The target is bacterial ribosome-binding factor A.

Target sequence: MAEYKRSQRVADLLQRVIAELLYRRVRDPRLARVTITGVDVTPDLRMARVYYCFVGTDEEKAPVADALERAKGFIRREVGLRVHLRYTPELVFHYDTSFEYSEKIDHLLRELRHDE

Starting binder: MKELEKLLKKLKELEVKLNKNKKNKKEVKEIYKEVGEIKKEIKKEFDKFMENPPEDEEDMENFVKMVQKLQIDIVELMRKAKKLLQ

Predicted complex (target, then binder):
Amino acid sequence: MAEYKRSQRVADLLQRVIAELLYRRVRDPRLARVTITGVDVTPDLRMARVYYCFVGTDEEKAPVADALERAKGFIRREVGLRVHLRYTPELVFHYDTSFEYSEKIDHLLRELRHDE
Amino acid sequence: MKELEKLLKKLKELEVKLNKNKKNKKEVKEIYKEVGEIKKEIKKEFDKFMENPPEDEEDMENFVKMVQKLQIDIVELMRKAKKLLQ
């Protein structure tokens, strides 16, 4: 079995566990609006890139990021309790820009208006 | 909750529409517009939820799970549509 399959299996497990933690264990309403859209784990299994989007406006982007950073320790601890790895990966949260693409398309449509 | 289920059904219809119109640039652009409207409706329902959350913990969890599914489905649909416009 290819080595990349281990990191992918860990990534899939982390995505499921973190998503469950967000809706079951976290009481911060800013985090209720967060969705985990993907996880990438480094080959050495020491870091996990956790991609997210949320329900809200651009003005709420920074407060949501702050809420995730404040919850990071709790989330990592709970992950460690549920995922029996030699050591729990460090979590780094990244906003998933795919969710904003509809606004970018409006810009592109304006530029393409002259294709009569 | 009923409103969110309606939105999920609409997203599934948009996915089917996208698959059938892969080379129709105008239809792909219309789908993006419809996703934008769905995002506005999700926010509207979420704001209602925050102002008057259900007392039952299971109802709260089900609401959050549905929002998460809608957002994942939106991201997946938009990633697919982006590839078609490139």

All structures and binding effects here are model predictions, and experiments might show otherwise.

The first candidate is p.Lys39Phe/p.Phe46Glu/p.Val67Ile. On the binder's second helix, Lys39 hydrogen-bonds to the target's Phe99 backbone and pairs with its Glu103, while Phe46 rests on target Arg33 and Val55. Val67, on the third helix, grazes target Thr35 and Val55. Next to the starting design, this variant is predicted to bind far worse. No reliable complex emerges, perhaps because polar links are lost and a charge replaces a packing ring.

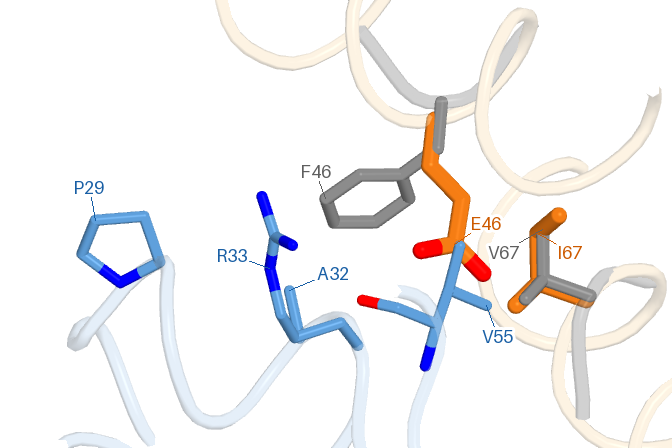
Edits p.Phe46Glu/p.Val67Ile, overlaid on the earlier pose near target Arg33 and Val55, with old side chains gray, new ones orange and target residues blue. The close-ups each come from a single predicted structure, whose polar contacts are dashed; some don't hold up in repeat predictions, and the text doesn't count them.

Next comes p.Tyr32Ile/p.Lys39Met/p.Arg79His. Binder Tyr32 lies against target Tyr101, Ser102 and Ile105, Lys39 meets Phe99 and Glu103, and Arg79 bonds to Asp96 and Ser98. Predicted affinity sinks far below that of the current lead, still the starting design. The placement is uncertain; neither methionine nor the short, mostly neutral histidine is likely to sustain the original salt bridges.

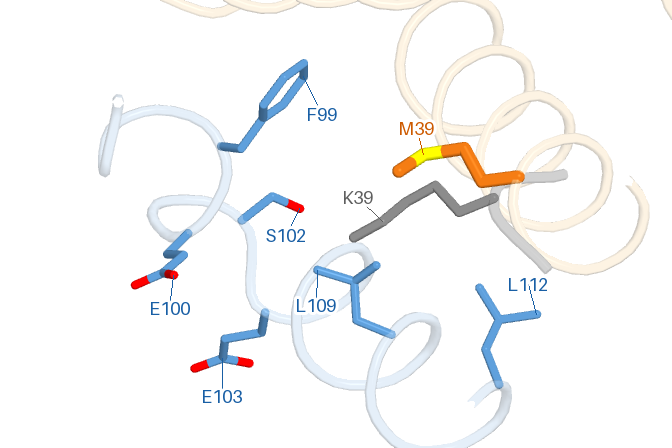
Edit p.Lys39Met near target Phe99 and Glu103.

In p.Lys39Leu/p.Lys43Glu, the binder changes both its partner for target Glu103 and a lysine lying along target Val55, Gly56 and Thr57. As far as modelled binding goes, the pair is strongly detrimental, leaving no dependable pose. Every hydrophobic replacement of Lys39 has now accompanied a large setback, which suggests that its amine matters, although it never changes alone.

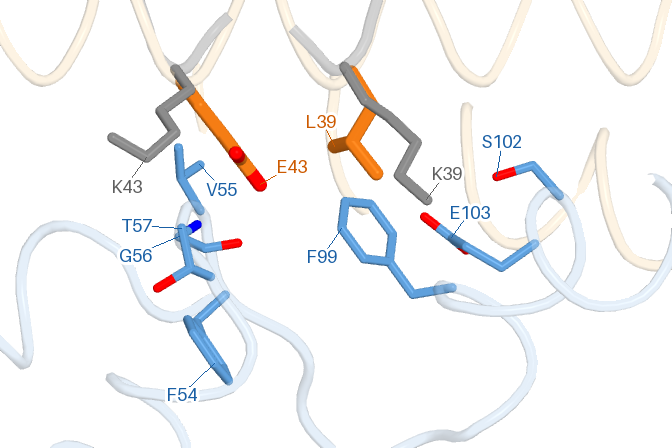
Edits p.Lys39Leu/p.Lys43Glu, overlaid on the earlier pose near target Val55, Gly56, Phe99 and Glu103.

Candidate p.Gly36Ser/p.Val67Pro alters marginal contacts: binder Gly36 brushes target Ser102, and Val67 brushes Thr35 and Val55. The expected effect on affinity is severely detrimental. The model cannot settle on a complex. Proline may disrupt the third helix, or serine may crowd a spot that glycine leaves open.

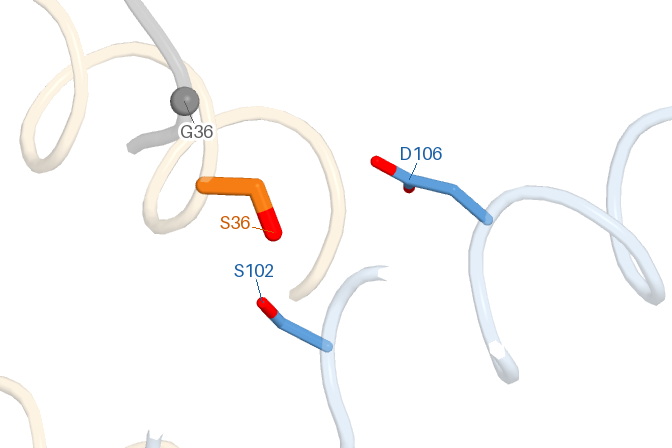
Edit p.Gly36Ser near target Ser102 and Asp106.

With p.Gln68Glu/p.Ile74Thr/p.Lys82Ile, the edits fall along the binder's third helix, at residues touching target Thr35, Phe99 and Tyr101, respectively. This binder is likely much looser than the current lead, and its position is unresolved. Threonine offers the Phe99 ring less hydrophobic surface, and a charge at position 68 may be costly to bury.

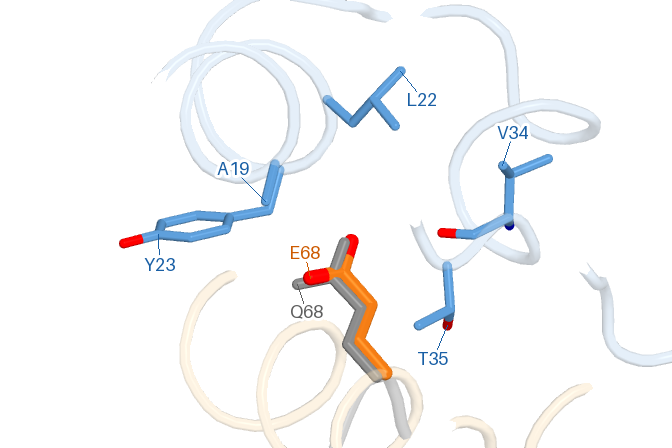
Edit p.Gln68Glu, overlaid on the earlier pose near target Ala19, Tyr23 and Thr35.

Candidate p.Gln71Asn/p.Ile72Ser shortens neighboring binder residues. Gln71 hydrogen-bonds to target Thr35 and lies against Cys53 and Phe99, while Ile72 also covers Thr35. Next to the current lead, the variant is computed to bind far worse. It finds no convincing pose, possibly because these small polar groups leave the target's strand surface poorly covered.

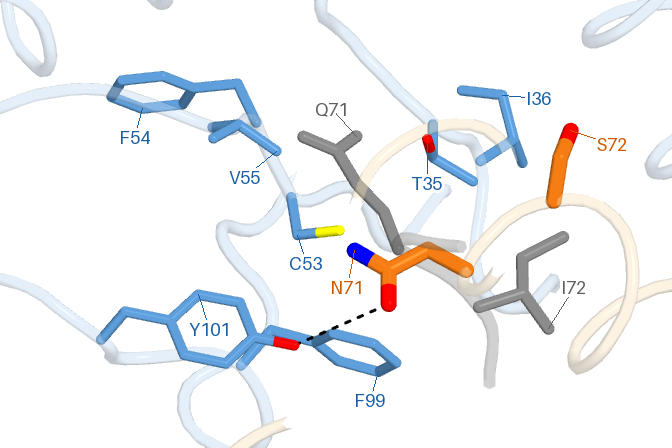
Edits p.Gln71Asn/p.Ile72Ser near target Thr35, Cys53 and Phe99.

In p.Ile42Tyr/p.Phe46Lys, both original binder residues contact target Val55, and Phe46 also meets Arg33. Affinity probably falls far below the current lead's. With no trustworthy complex, the cause is a guess: tyrosine may be too bulky, and lysine brings positive charge near Arg33. Neither charge has so far proved a useful substitute for the Phe46 ring.

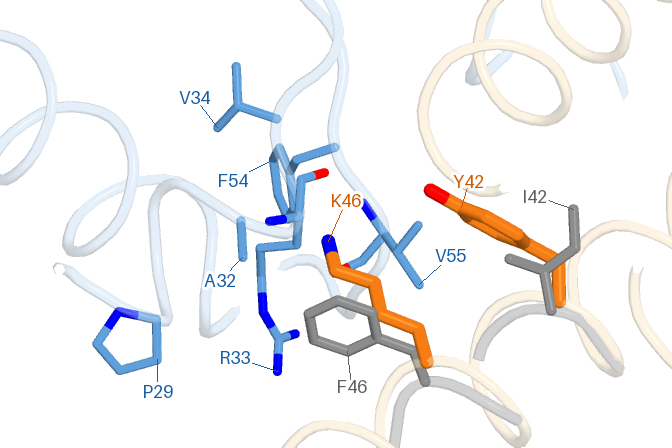
Edits p.Ile42Tyr/p.Phe46Lys, overlaid on the earlier pose near target Arg33 and Val55.

Candidate p.Lys29Ala/p.Lys43Glu replaces second-helix lysines, one against target Leu109 and the other along Val55, Gly56 and Thr57. For predicted binding, the pair is beneficial, and it becomes the current lead. Ala29 still touches Leu109, while Glu43 keeps only Val55. Elsewhere, binder Glu57 pairs with target Arg27, binder Glu61 settles against target Arg24, and binder Gln68 hydrogen-bonds to the target's Ala19 backbone. A small shift in seating may explain the gain. Since Glu43 is tolerated here, suspicion for the earlier p.Lys39Leu/p.Lys43Glu setback falls mainly on Leu39.

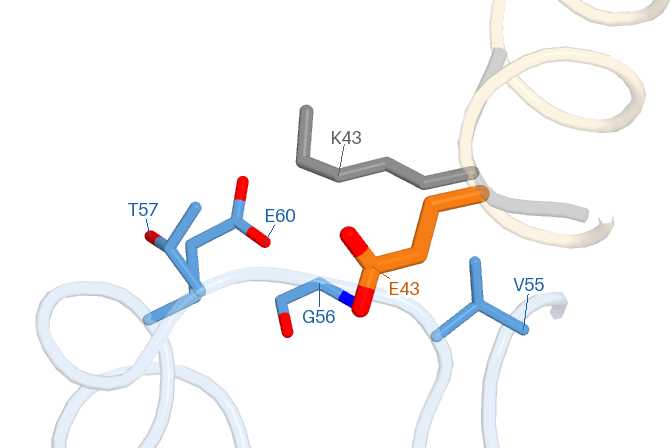
Edit p.Lys43Glu near target Val55, Gly56 and Thr57.

On this new background comes p.Lys65Arg/p.Leu85Met. Binder Lys65 leans on target Tyr23, and Leu85 meets Ile105 and Leu108. The computed effect on affinity is heavily detrimental, with no credible pose. Both edits are chemically conservative, and the contacts do not explain so large a loss.

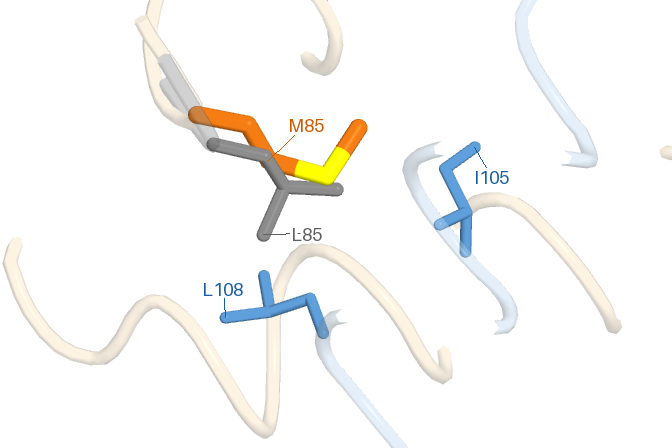
Edit p.Leu85Met near target Ile105 and Leu108.

In p.Met60Tyr/p.Arg79Ser, binder Met60 only skims target Arg27, whereas Arg79 forms a salt bridge with Asp96 and a hydrogen bond with Ser98. The binder is likely far looser than the current lead and cannot be placed reliably. Serine, like histidine earlier, lacks arginine's reach and dependable charge, making the Asp96 pairing a plausible casualty.

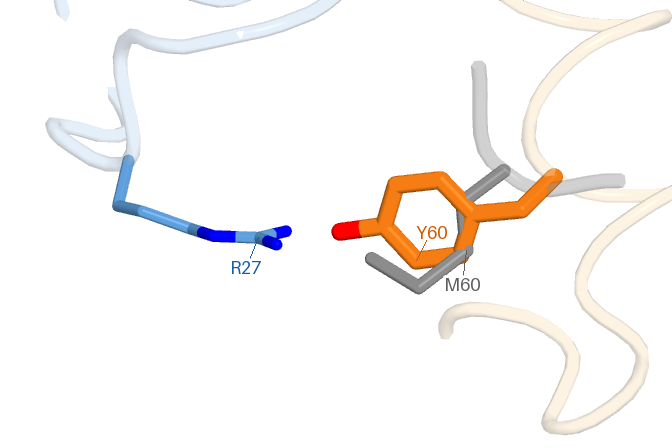
Edit p.Met60Tyr, overlaid on the earlier pose near target Arg27.

Candidate p.Glu61Asn/p.Gln71Trp/p.Met78Leu spans the third helix. Binder Glu61 touches target Tyr23 and pairs with Arg24, Gln71 sits among Thr35, Cys53 and Phe99, and Met78 meets Phe99 and Tyr101. Against the current lead, predicted binding is far worse. No clear arrangement results; tryptophan may overfill the space at position 71, though the other edits could contribute.

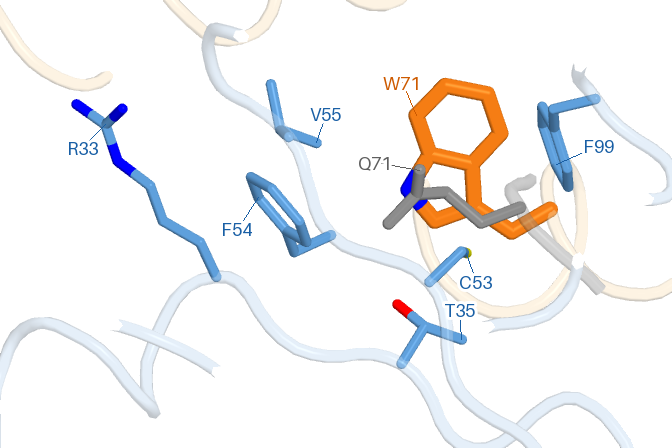
Edit p.Gln71Trp near target Thr35, Cys53 and Phe99.

Next is p.Lys26Glu/p.Tyr32His/p.Gln71Glu. Binder Lys26 pairs with target Glu116, Tyr32 rests on Tyr101 and Ile105 while bonding to the Glu100 backbone, and Gln71 bonds to Thr35. Expected affinity drops far below the current lead's, and the pose is indeterminate. Glu26 would face a like charge, His32 offers a smaller ring, and Glu71 puts charge into largely nonpolar surroundings.

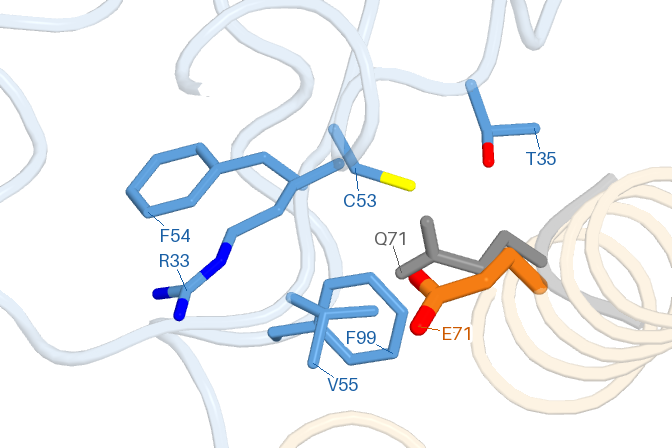
Edit p.Gln71Glu near target Thr35, Cys53 and Phe99.

In p.Lys33Ala/p.Met60Glu/p.Gln71Leu, the outgoing binder residues respectively lie on target Leu109, skim Arg27 and hydrogen-bond to Thr35. As far as computed binding goes, the combination is detrimental. Leu71 contacts target Thr35, Cys53, Val55 and Phe99 without the hydrogen bond, Ala33 only grazes Tyr101 and Leu109, and Glu60 grazes Tyr23. The binder also loses its Phe46 contact with target Ala32, its Met50 contact with Pro29 and its Glu57 salt bridge to Arg27. Thinner packing at the edges may outweigh anything leucine adds.

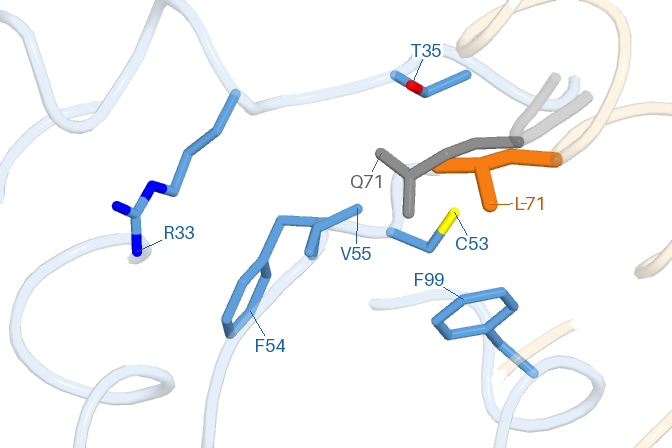
Edit p.Gln71Leu near target Thr35, Cys53, Val55 and Phe99.

Candidate p.Glu30Asp/p.Glu57Leu changes binder Glu30, which touches target Leu109 and pairs with Arg113, and the loop residue Glu57, which pairs with Arg27. The predicted effect on affinity is sharply detrimental. No firm pose appears. Aspartate may be too short to serve both Leu109 and Arg113, and leucine cannot form a salt bridge.

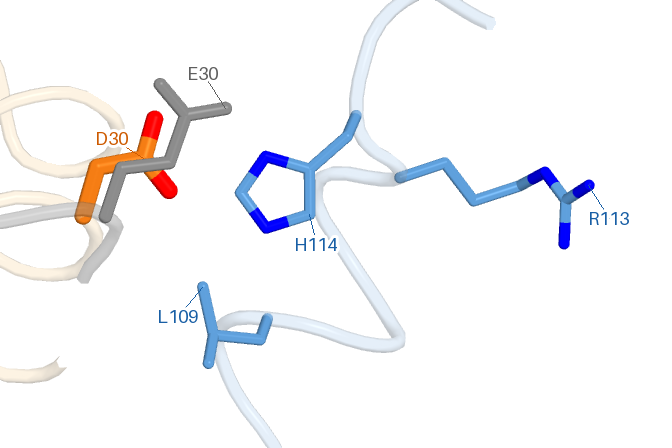
Edit p.Glu30Asp near target Leu109 and Arg113.

With p.Lys26Glu/p.Glu61Asp, the edited binder residues are the salt-bridge partners of target Glu116 and Arg24, respectively. This binder is likely much looser than the current lead, with no well-defined complex. The charge reversal at position 26 again accompanies a large loss, consistent with repulsion from Glu116, but Asp61 may share the blame.

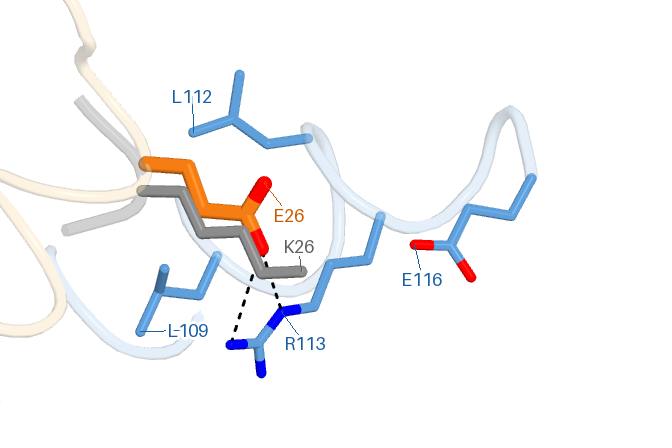
Edit p.Lys26Glu near target Leu112, Arg113 and Glu116.

Candidate p.Glu61Pro/p.Gln71Thr revisits binder Glu61, beside target Tyr23 and Arg24, and Gln71, beside Thr35, Cys53 and Phe99. Next to the current lead, it is predicted to bind better, and both edits are carried forward. Pro61 rests on Tyr23, and Thr71 touches Thr35 and Phe99 without the old hydrogen bond. Binder Glu58 takes over target Arg24, Asp47 pairs with target Arg33, and Val75 shifts from target Thr37 to Ser98. The binder's Glu57 link to Arg27 and its Lys82 bond to the Ser98 backbone disappear. Proline is often tolerated near a helix's start, and compact threonine may fit where other replacements did not, but their contributions cannot be separated.

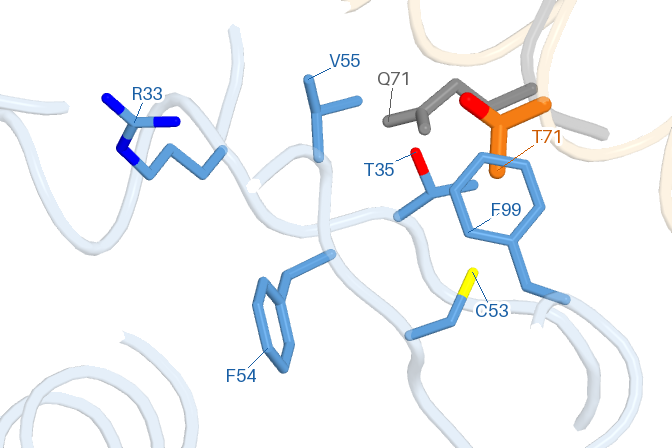
Edit p.Gln71Thr near target Thr35, Cys53 and Phe99.

In p.Met50Leu/p.Met60Arg/p.Met78Phe, binder Met50 brushes target Ala32, Met60 has no lasting contact, and Met78 lies against Phe99 and Tyr101. Affinity probably rises above the current lead's, and all three edits are kept. Phe78 meets the same aromatic residues, Leu50 grazes target Pro29 and Arg33, and Arg60 still has no steady partner. Binder Gln68 adds packing on target Ala19, while the Asp47 salt bridge lapses. Ring-to-ring packing by Phe78 is a plausible source of the gain, though it is not tested alone.

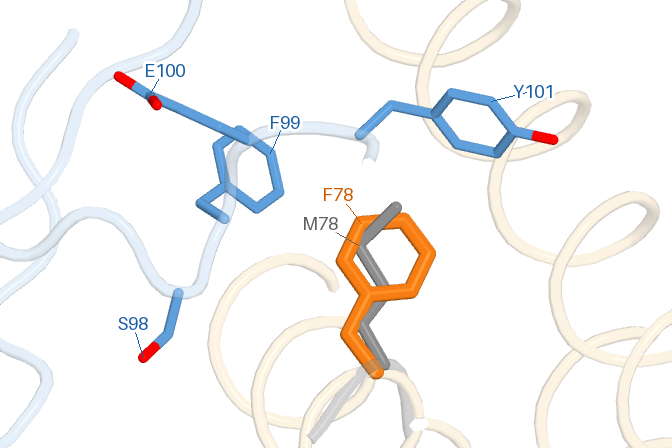
Edit p.Met78Phe near target Phe99 and Tyr101.

The best design overall is p.Lys29Ala/p.Lys43Glu/p.Met50Leu/p.Met60Arg/p.Glu61Pro/p.Gln71Thr/p.Met78Phe. It is predicted to bind far better than the start, with a confidently modelled interface.

Final binder: MKELEKLLKKLKELEVKLNKNKKNKKEVAEIYKEVGEIKKEIEKEFDKFLENPPEDEEDRPNFVKMVQKLTIDIVELFRKAKKLLQ

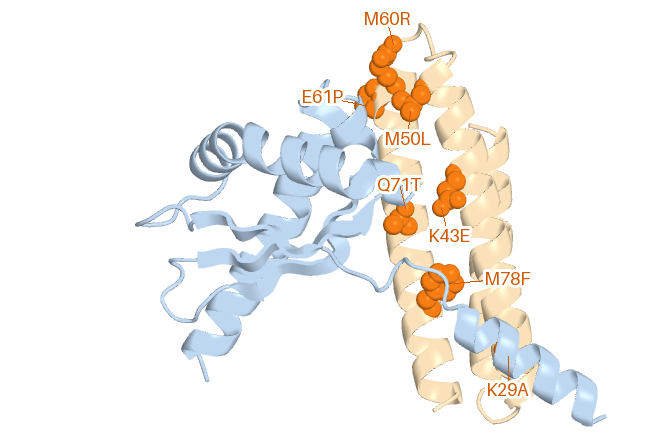
The final complex, with the target pale blue, the binder pale orange and side chains that differ from the start as orange spheres.

Although no edit is tested singly, the predictions favor a binder that covers target Phe99, Tyr101 and Ile105 with aromatic and aliphatic groups: Tyr32, Ile74, Val75, Phe78 and Leu85, with Lys39 retained beside Phe99. Target Thr35 suits compact Thr71 flanked by Gln68 and Ile72. Target Arg33 and Val55 favor the binder's Phe46 ring, while target Tyr23 takes packing from Pro61, Val64 and Lys65. Around these patches, long charged side chains are favored, pairing binder Lys26 with target Glu116, Glu30 with Arg113, Glu58 with Arg24 and Arg79 with Asp96.

The same predictions argue against hydrophobic replacements for binder Lys39, charge at position 46, an acid at 26, shorter residues at 32 or 79, bulk or charge at 71, and proline in the middle of the third helix.